# A minibinder meets holo-[acyl-carrier-protein] synthase

The surface in question is a patch of helices, loops and a little strand, where greasy side chains lie among charged ones. It belongs to holo-[acyl-carrier-protein] synthase from a Chloroflexota bacterium, and the binder that covers it is a 63-residue minibinder. Nothing here is measured: the structures are computed, and each outcome comes from comparing modelled interfaces.

The target sequence: MPVVGVDIVEIPRIRAALARHTDGFRRRVYTELEWEQCGRSDASLAGRFASKEAVMKALGVGGMAFRDIEIVRTPSGQPAVRLSGRMLLRAQRLGIRSISVSISHSRAHAVAVAIAERESVRDGAVSE

The starting binder: MDENNEDIIREAREIIEKLRDLGFEDDADFLQELLEEYMSDDGGNPEELAFFVKIFKDKIEDQ

Computed backbone of the complex, before any changes:
Amino acid sequence: MPVVGVDIVEIPRIRAALARHTDGFRRRVYTELEWEQCGRSDASLAGRFASKEAVMKALGVGGMAFRDIEIVRTPSGQPAVRLSGRMLLRAQRLGIRSISVSISHSRAHAVAVAIAERESVRDGAVSE
Amino acid sequence: MDENNEDIIREAREIIEKLRDLGFEDDADFLQELLEEYMSDDGGNPEELAFFVKIFKDKIEDQ
């Protein structure tokens, strides 16, 4: 059975948090690669933040994990999740095979859904 | 301004205490360090402090 997390964030709040001393908020939340890919778009940055929150909710890990969840743009344009540190260890303990995210935004909000898939119990439950 | 600063500082301290009571020590340390930056010399970013106060408040309410 998959685990699901969802989060919504106000894009102007991300913009305001970045506006003064941008290195603080930037360094606490985003990896260098994320900044390179998204740093010119408040909507994209908000989407990454919402994605990290959605993943944390799905895996049950708290706020110090923002940089351990890296959301990268693939050649297809679809975001992909890379885990490290505590988030990777948590995913391993839960038997998580894969994590997918989907991101959308309006003018003022970004929303993300994370779906984590576990090893199938039904495939492993058939005794032979 | 000063009244608003006192309100957010008070709320941040309340959230830090609740995080520690729930055993979320890393989250509490994160917010404590951010609060200390906010209260320091040239001040911090009030929008960043308010942002994370809300994030952790929502996480507490989801417990």
């Amino acid at each position: 059975m998959p685990v699901v997390g969802v989060d919504i964030v106000e894009i102007p709040r991300i913009r305001a948090a970045l506006a003064r001393h941008t290195d603080g908020f930037r360094r606490r939340v985003y990896t260098e690669l994320e900044w390179e890919q998204c740093g010119r778009s408040d909507a994209s940055l908000a989407g990454r933040f919402a994605s990290k929150e959605a993943v944390m909710k799905a895996l049950g890990v708290g706020g110090m994990a923002f940089r351990d969840i890296e959301i990268v743009r693939t050649p297809s344009g679809q975001p992909a999740v890379r885990l490290s540190g505590r988030m990777l260890l948590r995913a391993q303990r839960l038997g998580i095979r894969s994590i997918s995210v989907s991101i959308s935004h309006s003018r003022a909000h970004a929303v993300a859904v994370a779906i984590a898939e576990r090893e199938s119990v039904r495939d492993g439950a058939v005794s032979e | 301004m000063d009244e608003n600063n006192e309100d957010i500082i008070r709320e941040a301290r309340e959230i830090i205490e609740k995080l520690r009571d729930l055993g979320f020590e890393d989250d509490a340390d994160f917010l404590q360090e951010l609060l200390e930056e906010y209260m320091s010399d040239d001040g911090g970013n009030p929008e960043e402090l308010a942002f994370f106060v809300k994030i952790f408040k929502d996480k507490i309410e989801d417990q």

Every mutation is in the binder, and each variant is built on the running best and compared with it.

## Beside the target's glycine loop

Is Asp27Glu/Lys59Arg worth making? These residues sit in binder helices 2 and 3, and their original contacts are unknown because the starting design cannot be placed reliably. Probably, yes: a gain in binding is predicted, and this becomes the running best. Glu27 hydrogen-bonds to the backbone of target Gly62, while Arg59 rests against that glycine and forms a salt bridge with target Glu53. Longer reach may help both, though their contributions cannot be separated.

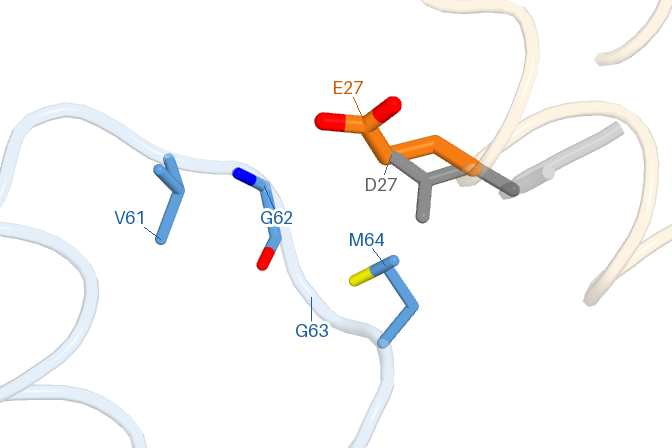
Asp27Glu beside target Gly62, Gly63 and Met64, with the old side chain gray, the new one orange and target residues blue. The close-ups each come from a single predicted structure, whose polar contacts are dashed; a bond that most other predictions lack is treated as absent in the text.

Does Arg59Asn, which replaces that partner of target Glu53 and Gly62, enhance binding? No, predicted binding falls, and Arg59 stays. Asparagine only grazes target Glu53, Lys57, Gly62 and Gly63, and binder Phe51 loses a backbone hydrogen bond to target Arg13. A short, neutral side chain cannot keep the salt bridge, which is the likely cost.

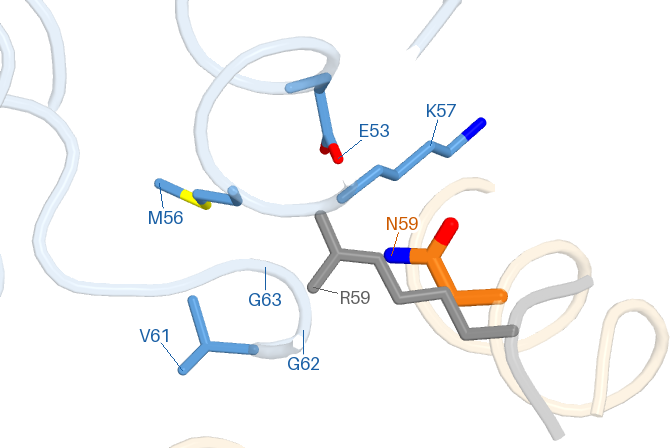
Arg59Asn near target Glu53, Lys57, Gly62 and Gly63.

## The hydrophobic patch under helix 3

Binder Phe52 lies against target Phe25, Phe49 and Phe66. Would Phe52Leu give the target a stronger partner? No, the prediction is a weaker one, and the binder no longer settles into a dependable position. Leucine is hydrophobic too, but probably lacks the broad face needed to fill this aromatic cluster.

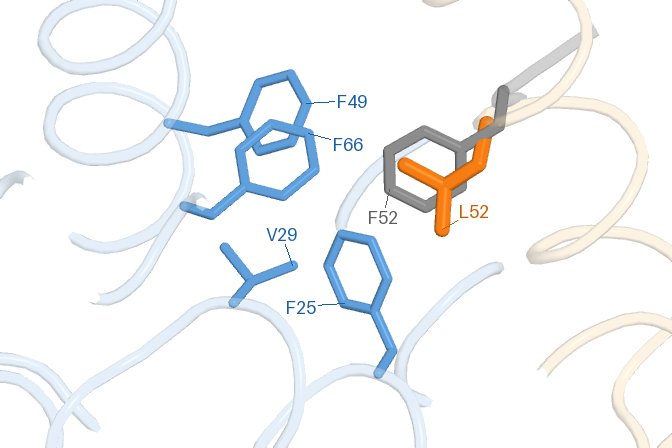
Phe52Leu among target Phe25, Val29, Phe49 and Phe66.

Should Phe52Trp, in the same cluster, go into the next round? Yes, it boosts modelled binding and joins the running best. Tryptophan keeps the phenylalanine contacts and also reaches target Val29 and Met64. Nearby, binder Glu27 shifts from target Gly62 to Gly63, and binder Phe30 leaves target Phe66. Taken with the leucine result, this suggests a pocket that rewards a large ring.

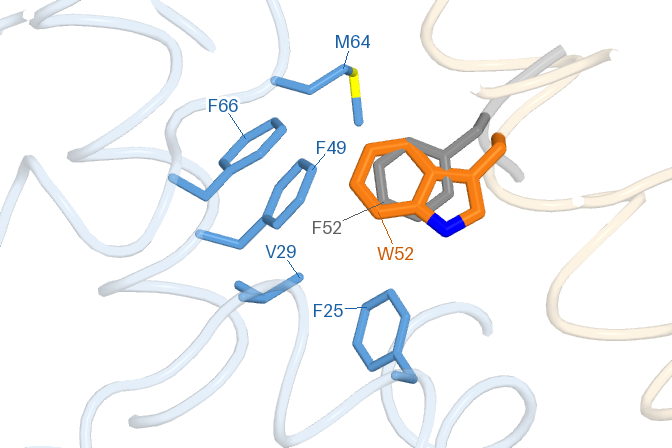
Phe52Trp with target Phe25, Val29, Phe49, Met64 and Phe66.

Next door, binder Phe51 nestles among target Val9, Arg13, Ile14, Ala17, Phe25 and Phe49. Is Phe51Tyr worth it? Probably not: binding is predicted to fall sharply, with no trustworthy arrangement of the complex. Tyrosine adds only a hydroxyl, but this snug, mostly nonpolar site may offer it neither room nor a hydrogen-bond partner.

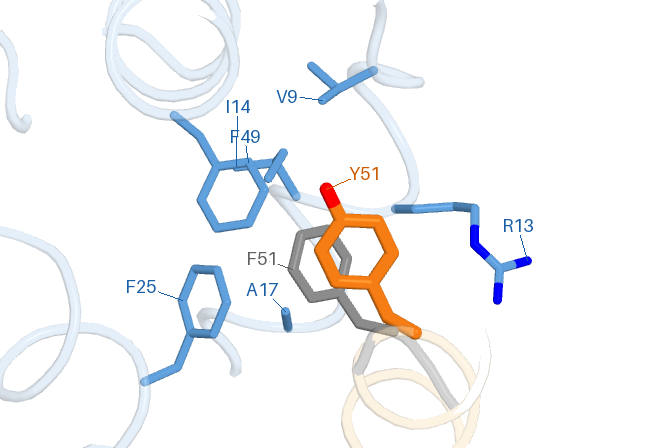
Phe51Tyr surrounded by target Val9, Arg13, Ile14, Ala17, Phe25 and Phe49.

Does Phe30Tyr/Phe51Gln enhance binding? It changes the same ring along with Phe30 in helix 2, which leans on target Arg28 and Met64. No, computed binding drops steeply, and the binder's placement is again uncertain. Putting polar glutamine in the greasy site is a plausible cause, but Tyr30 may share the blame. Both phenylalanines stay.

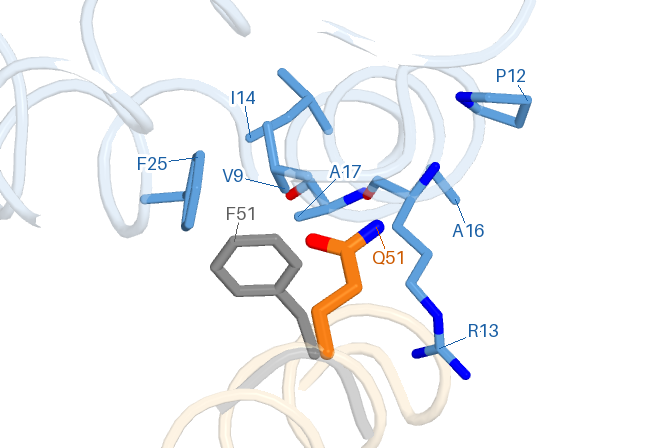
Phe51Gln, with the variant laid onto the earlier design's pose, near target Val9, Arg13, Ile14, Ala17 and Phe25.

## Around the rim

Binder Glu47, early in helix 3, touches target Ala16. Would Glu47Asp make a stronger partner? No, an equivalent one is predicted, so Glu47 stays. Aspartate keeps both the charge and the alanine contact, suggesting that the extra length matters little.

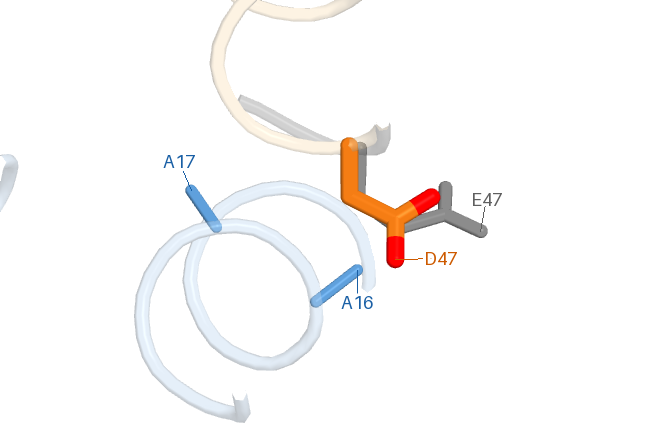
Glu47Asp beside target Ala16 and Ala17.

Should Glu37Arg/Asn45Asp go forward? Glu37 in helix 2 makes a salt bridge with target Arg28, and the loop residue Asn45 hydrogen-bonds to the backbone of target Ala17. It is optional, since modelled binding hardly moves, and the pair is left out. Arg37 puts like charges together, while Asp45 meets target Arg20 and the backbone of binder Gly44 hydrogen-bonds to that arginine. Gains and losses may cancel, or these contacts may simply count for little.

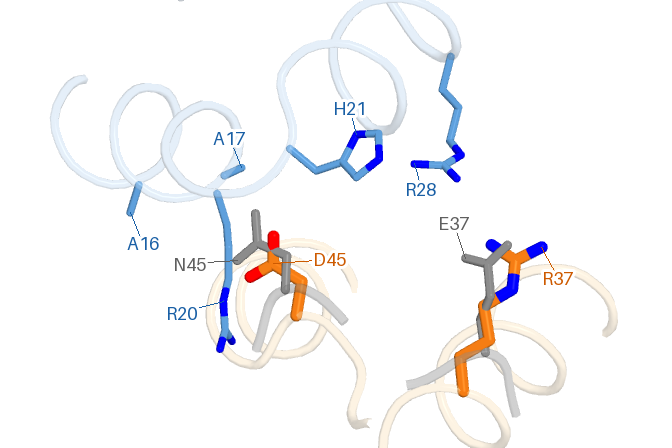
Asn45Asp and Glu37Arg with target Ala16, Ala17, Arg20, His21 and Arg28.

Binder Phe24 sits in the loop before helix 2 and has no consistent contact with the target. Is Phe24Met worth making? Probably, yes: binding is predicted to improve, and Met24 enters the running best. Methionine makes no lasting contact either, so the interface does not explain the gain. An effect on the binder's own packing is one possibility.

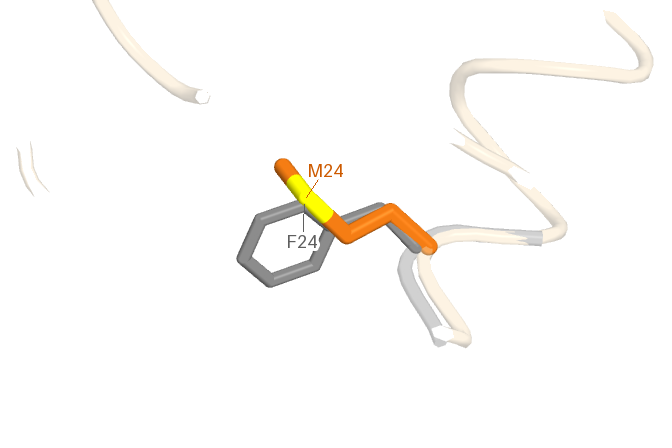
Phe24Met, with no target residue close enough to be drawn.

Does Leu34Val enhance binding, at a helix 2 position that only brushes target Arg28? No, predicted binding is essentially unaltered, and the running best keeps leucine. Valine sits more firmly against Arg28, and binder Glu48 gains a hydrogen bond to the backbone of target Phe25. However, binder Glu27 and Arg59 lose their hydrogen bonds to target Gly63, and Trp52 leaves target Met64. It looks like an even trade.

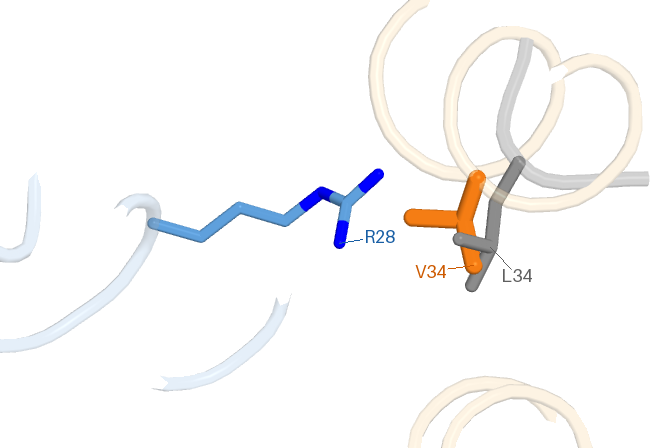
Leu34Val next to target Arg28.

Would Asp26Tyr/Leu34Lys give a stronger partner? Besides that lightly touching leucine, it replaces Asp26 in helix 2, which forms a salt bridge with target Arg86. No, the prediction is a far weaker one, with no reliable binding position. Removing the salt bridge and bringing a positive charge toward target Arg28 could both hurt.

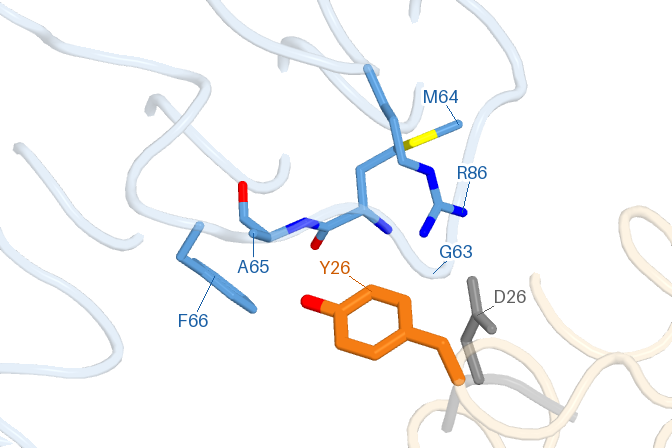
Asp26Tyr near target Gly63, Met64, Phe66 and Arg86.

Should Glu47Asp go in now that the binder carries Met24? Glu47 still rests on target Ala16. It remains optional, with no real change in computed binding, and is not kept. Aspartate again holds the alanine contact, so either acid seems to serve.

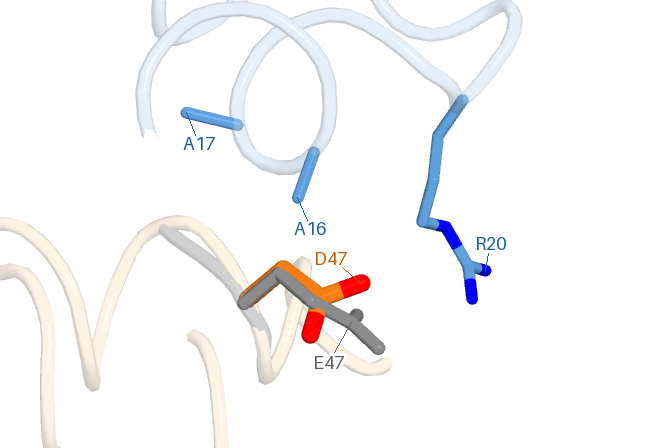
Glu47Asp with target Ala16, Ala17 and Arg20.

Is Asp26Leu worth it, with only the partner of target Arg86 changing? Probably not: binding is predicted to fall. Leucine finds target Gly63, and binder Glu48 picks up the backbone of target Phe25, but these apparently do not repay the lost salt bridge. Both replacements tried here remove the negative charge, which argues for keeping Asp26.

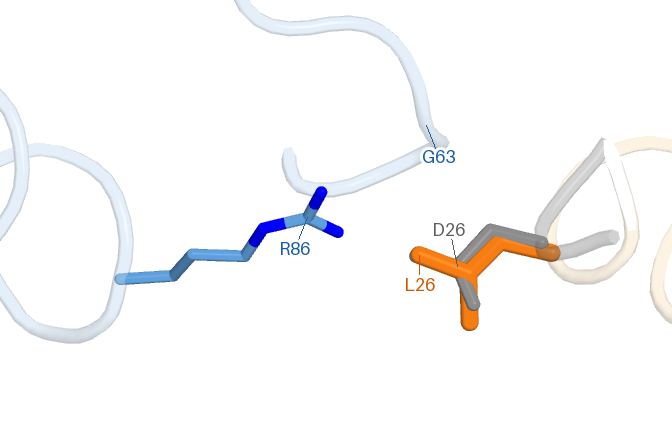
Asp26Leu near target Gly63 and Arg86.

## Along helices 2 and 3

Does Asn45His/Phe51Met enhance binding? In the running best, Asn45 hydrogen-bonds to the backbone of target Ala17 and Ala19 and touches His21, while Phe51 fills its hydrophobic site. No, modelled binding is greatly reduced. His45 touches target Thr22 without those hydrogen bonds, and Met51 keeps most of the ring's neighbours but misses target Val9. Either mutation could be responsible, though every variant that replaces Phe51 fares badly, hinting that its shape matters as well as its greasiness.

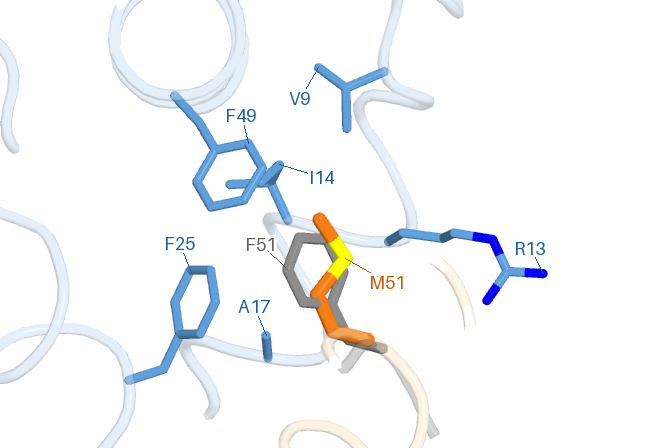
Phe51Met among target Val9, Arg13, Ile14, Ala17, Phe25 and Phe49.

Binder Glu27 hydrogen-bonds to the backbone of target Gly63, and Leu34 skims target Arg28. Would Glu27Pro/Leu34Arg make a stronger partner? No, a weaker one is expected. Proline loses the hydrogen bond and makes only glancing contact with target Gly62 and Met64, while Arg34 presses a like charge against Arg28. Either could account for the decline, and the pair is dropped.

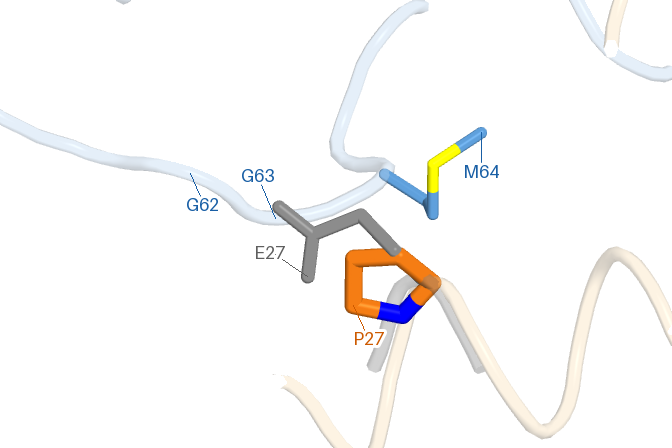
Glu27Pro beside target Gly62, Gly63 and Met64.

Should Glu47Ile/Asp62Glu go forward? Glu47 touches target Ala16, and Asp62, at the far end of helix 3, is just within reach of target Lys57. No, the pair undermines predicted binding. Glu62 gains a salt bridge with Lys57 and Ile47 keeps the alanine contact, but binder Asn45 and Glu48 lose their hold on target Ala17, and Phe51 slips from target Val9. That loosening may outweigh the new bridge, although similar slips accompanied the neutral Glu37Arg/Asn45Asp, so the cause is uncertain.

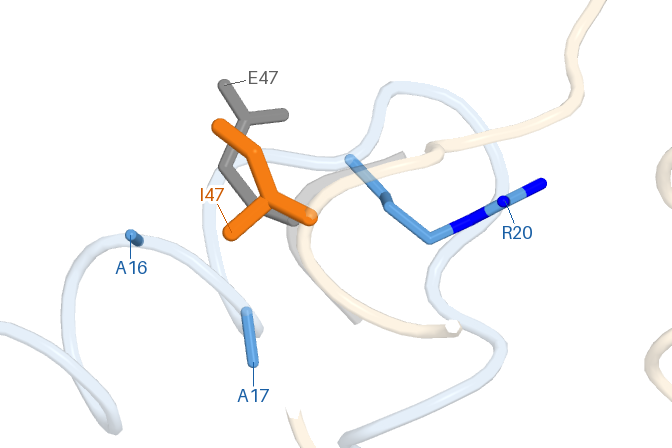
Glu47Ile with target Ala16, Ala17 and Arg20.

Is Leu34Val/Phe56Leu worth making? Leu34 has its faint contact with target Arg28, and Phe56 in helix 3 lies against target Met64. Probably, yes: a gain in binding is predicted, and both mutations enter the running best. Val34 settles onto Arg28 and Leu56 keeps Met64. Binder Glu27 also reaches Met64, Glu37 adds a salt bridge with target Arg27, and Glu48 touches target Gly24. Leu34Val alone was neutral, which points to Leu56 or the combination, perhaps because less bulk lets the helices sit closer to the target.

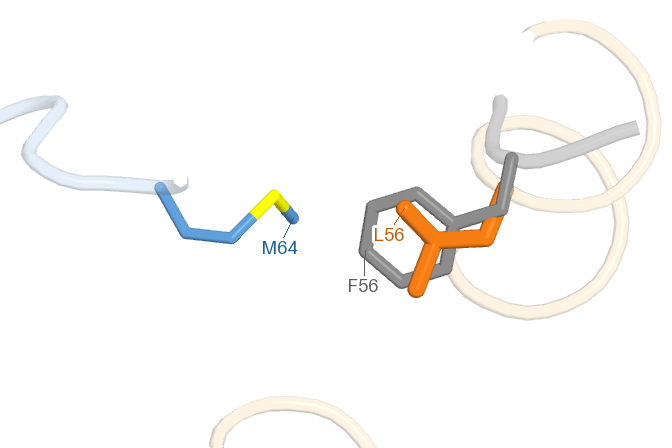
Phe56Leu against target Met64.

Does Glu48Arg enhance binding? Glu48 in helix 3 lies along target Ala17, Gly24 and Phe25, hydrogen-bonds to the Phe25 backbone and forms a salt bridge with Arg28. No, predicted binding falls a long way, so Glu48 stays. The binder shifts position, Arg48 hydrogen-bonds to target Ser104, and binder Glu27, Val34 and Glu37 lose contacts. Reversing the charge probably makes the original seat beside Arg28 untenable.

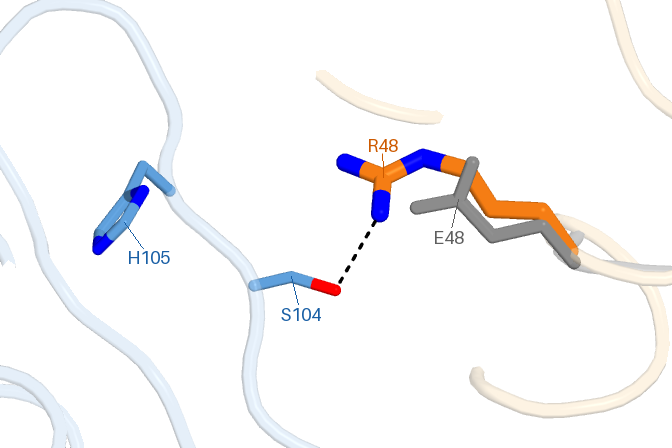
Glu48Arg near target Ser104 and His105, with the old binder laid onto the new pose.

## What this target wants

The best design overall carries Phe24Met/Asp27Glu/Leu34Val/Phe52Trp/Phe56Leu/Lys59Arg. It is predicted to bind far better than the start, and its modelled interface is well defined.

The final binder: MDENNEDIIREAREIIEKLRDLGMEDEADFLQEVLEEYMSDDGGNPEELAFWVKILKDRIEDQ

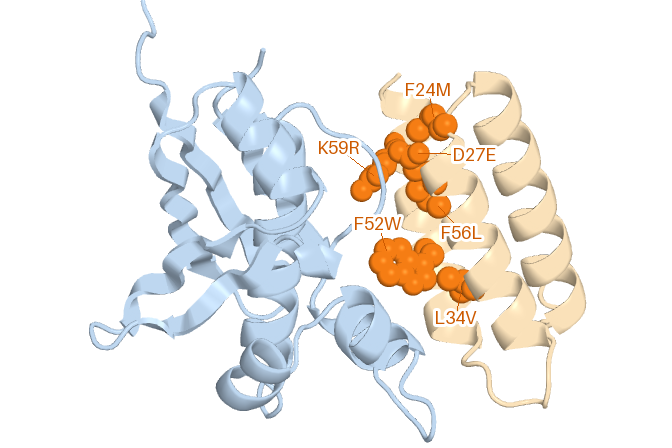
The whole final complex, with the target pale blue, the binder pale orange and side chains that differ from the start as orange spheres.

The predictions favor an aromatic core on binder helix 3: phenylalanine at 51, in the site lined by target Val9, Ile14, Phe25 and Phe49, and tryptophan at 52, spanning the target's phenylalanine cluster. Beside it, they favor the smaller Leu56 on target Met64, together with Val34. Met24 is also preferred, for reasons the contacts do not reveal.

Around that core, they favor complementary charges: binder Asp26 for target Arg86, Glu48 for target Arg28, and Arg59 for target Glu53. Binder Glu27 and Asn45 supply hydrogen bonds to the target's backbone, though neither is tested alone, and position 47 accepts either acid.

The models argue against polar groups at binder position 51, shrinking 52, and removing the charge at 26 or 59. Positive charge near target Arg28 is a risk, most clearly at 48 and possibly at 34, although one variant tolerates it at 37.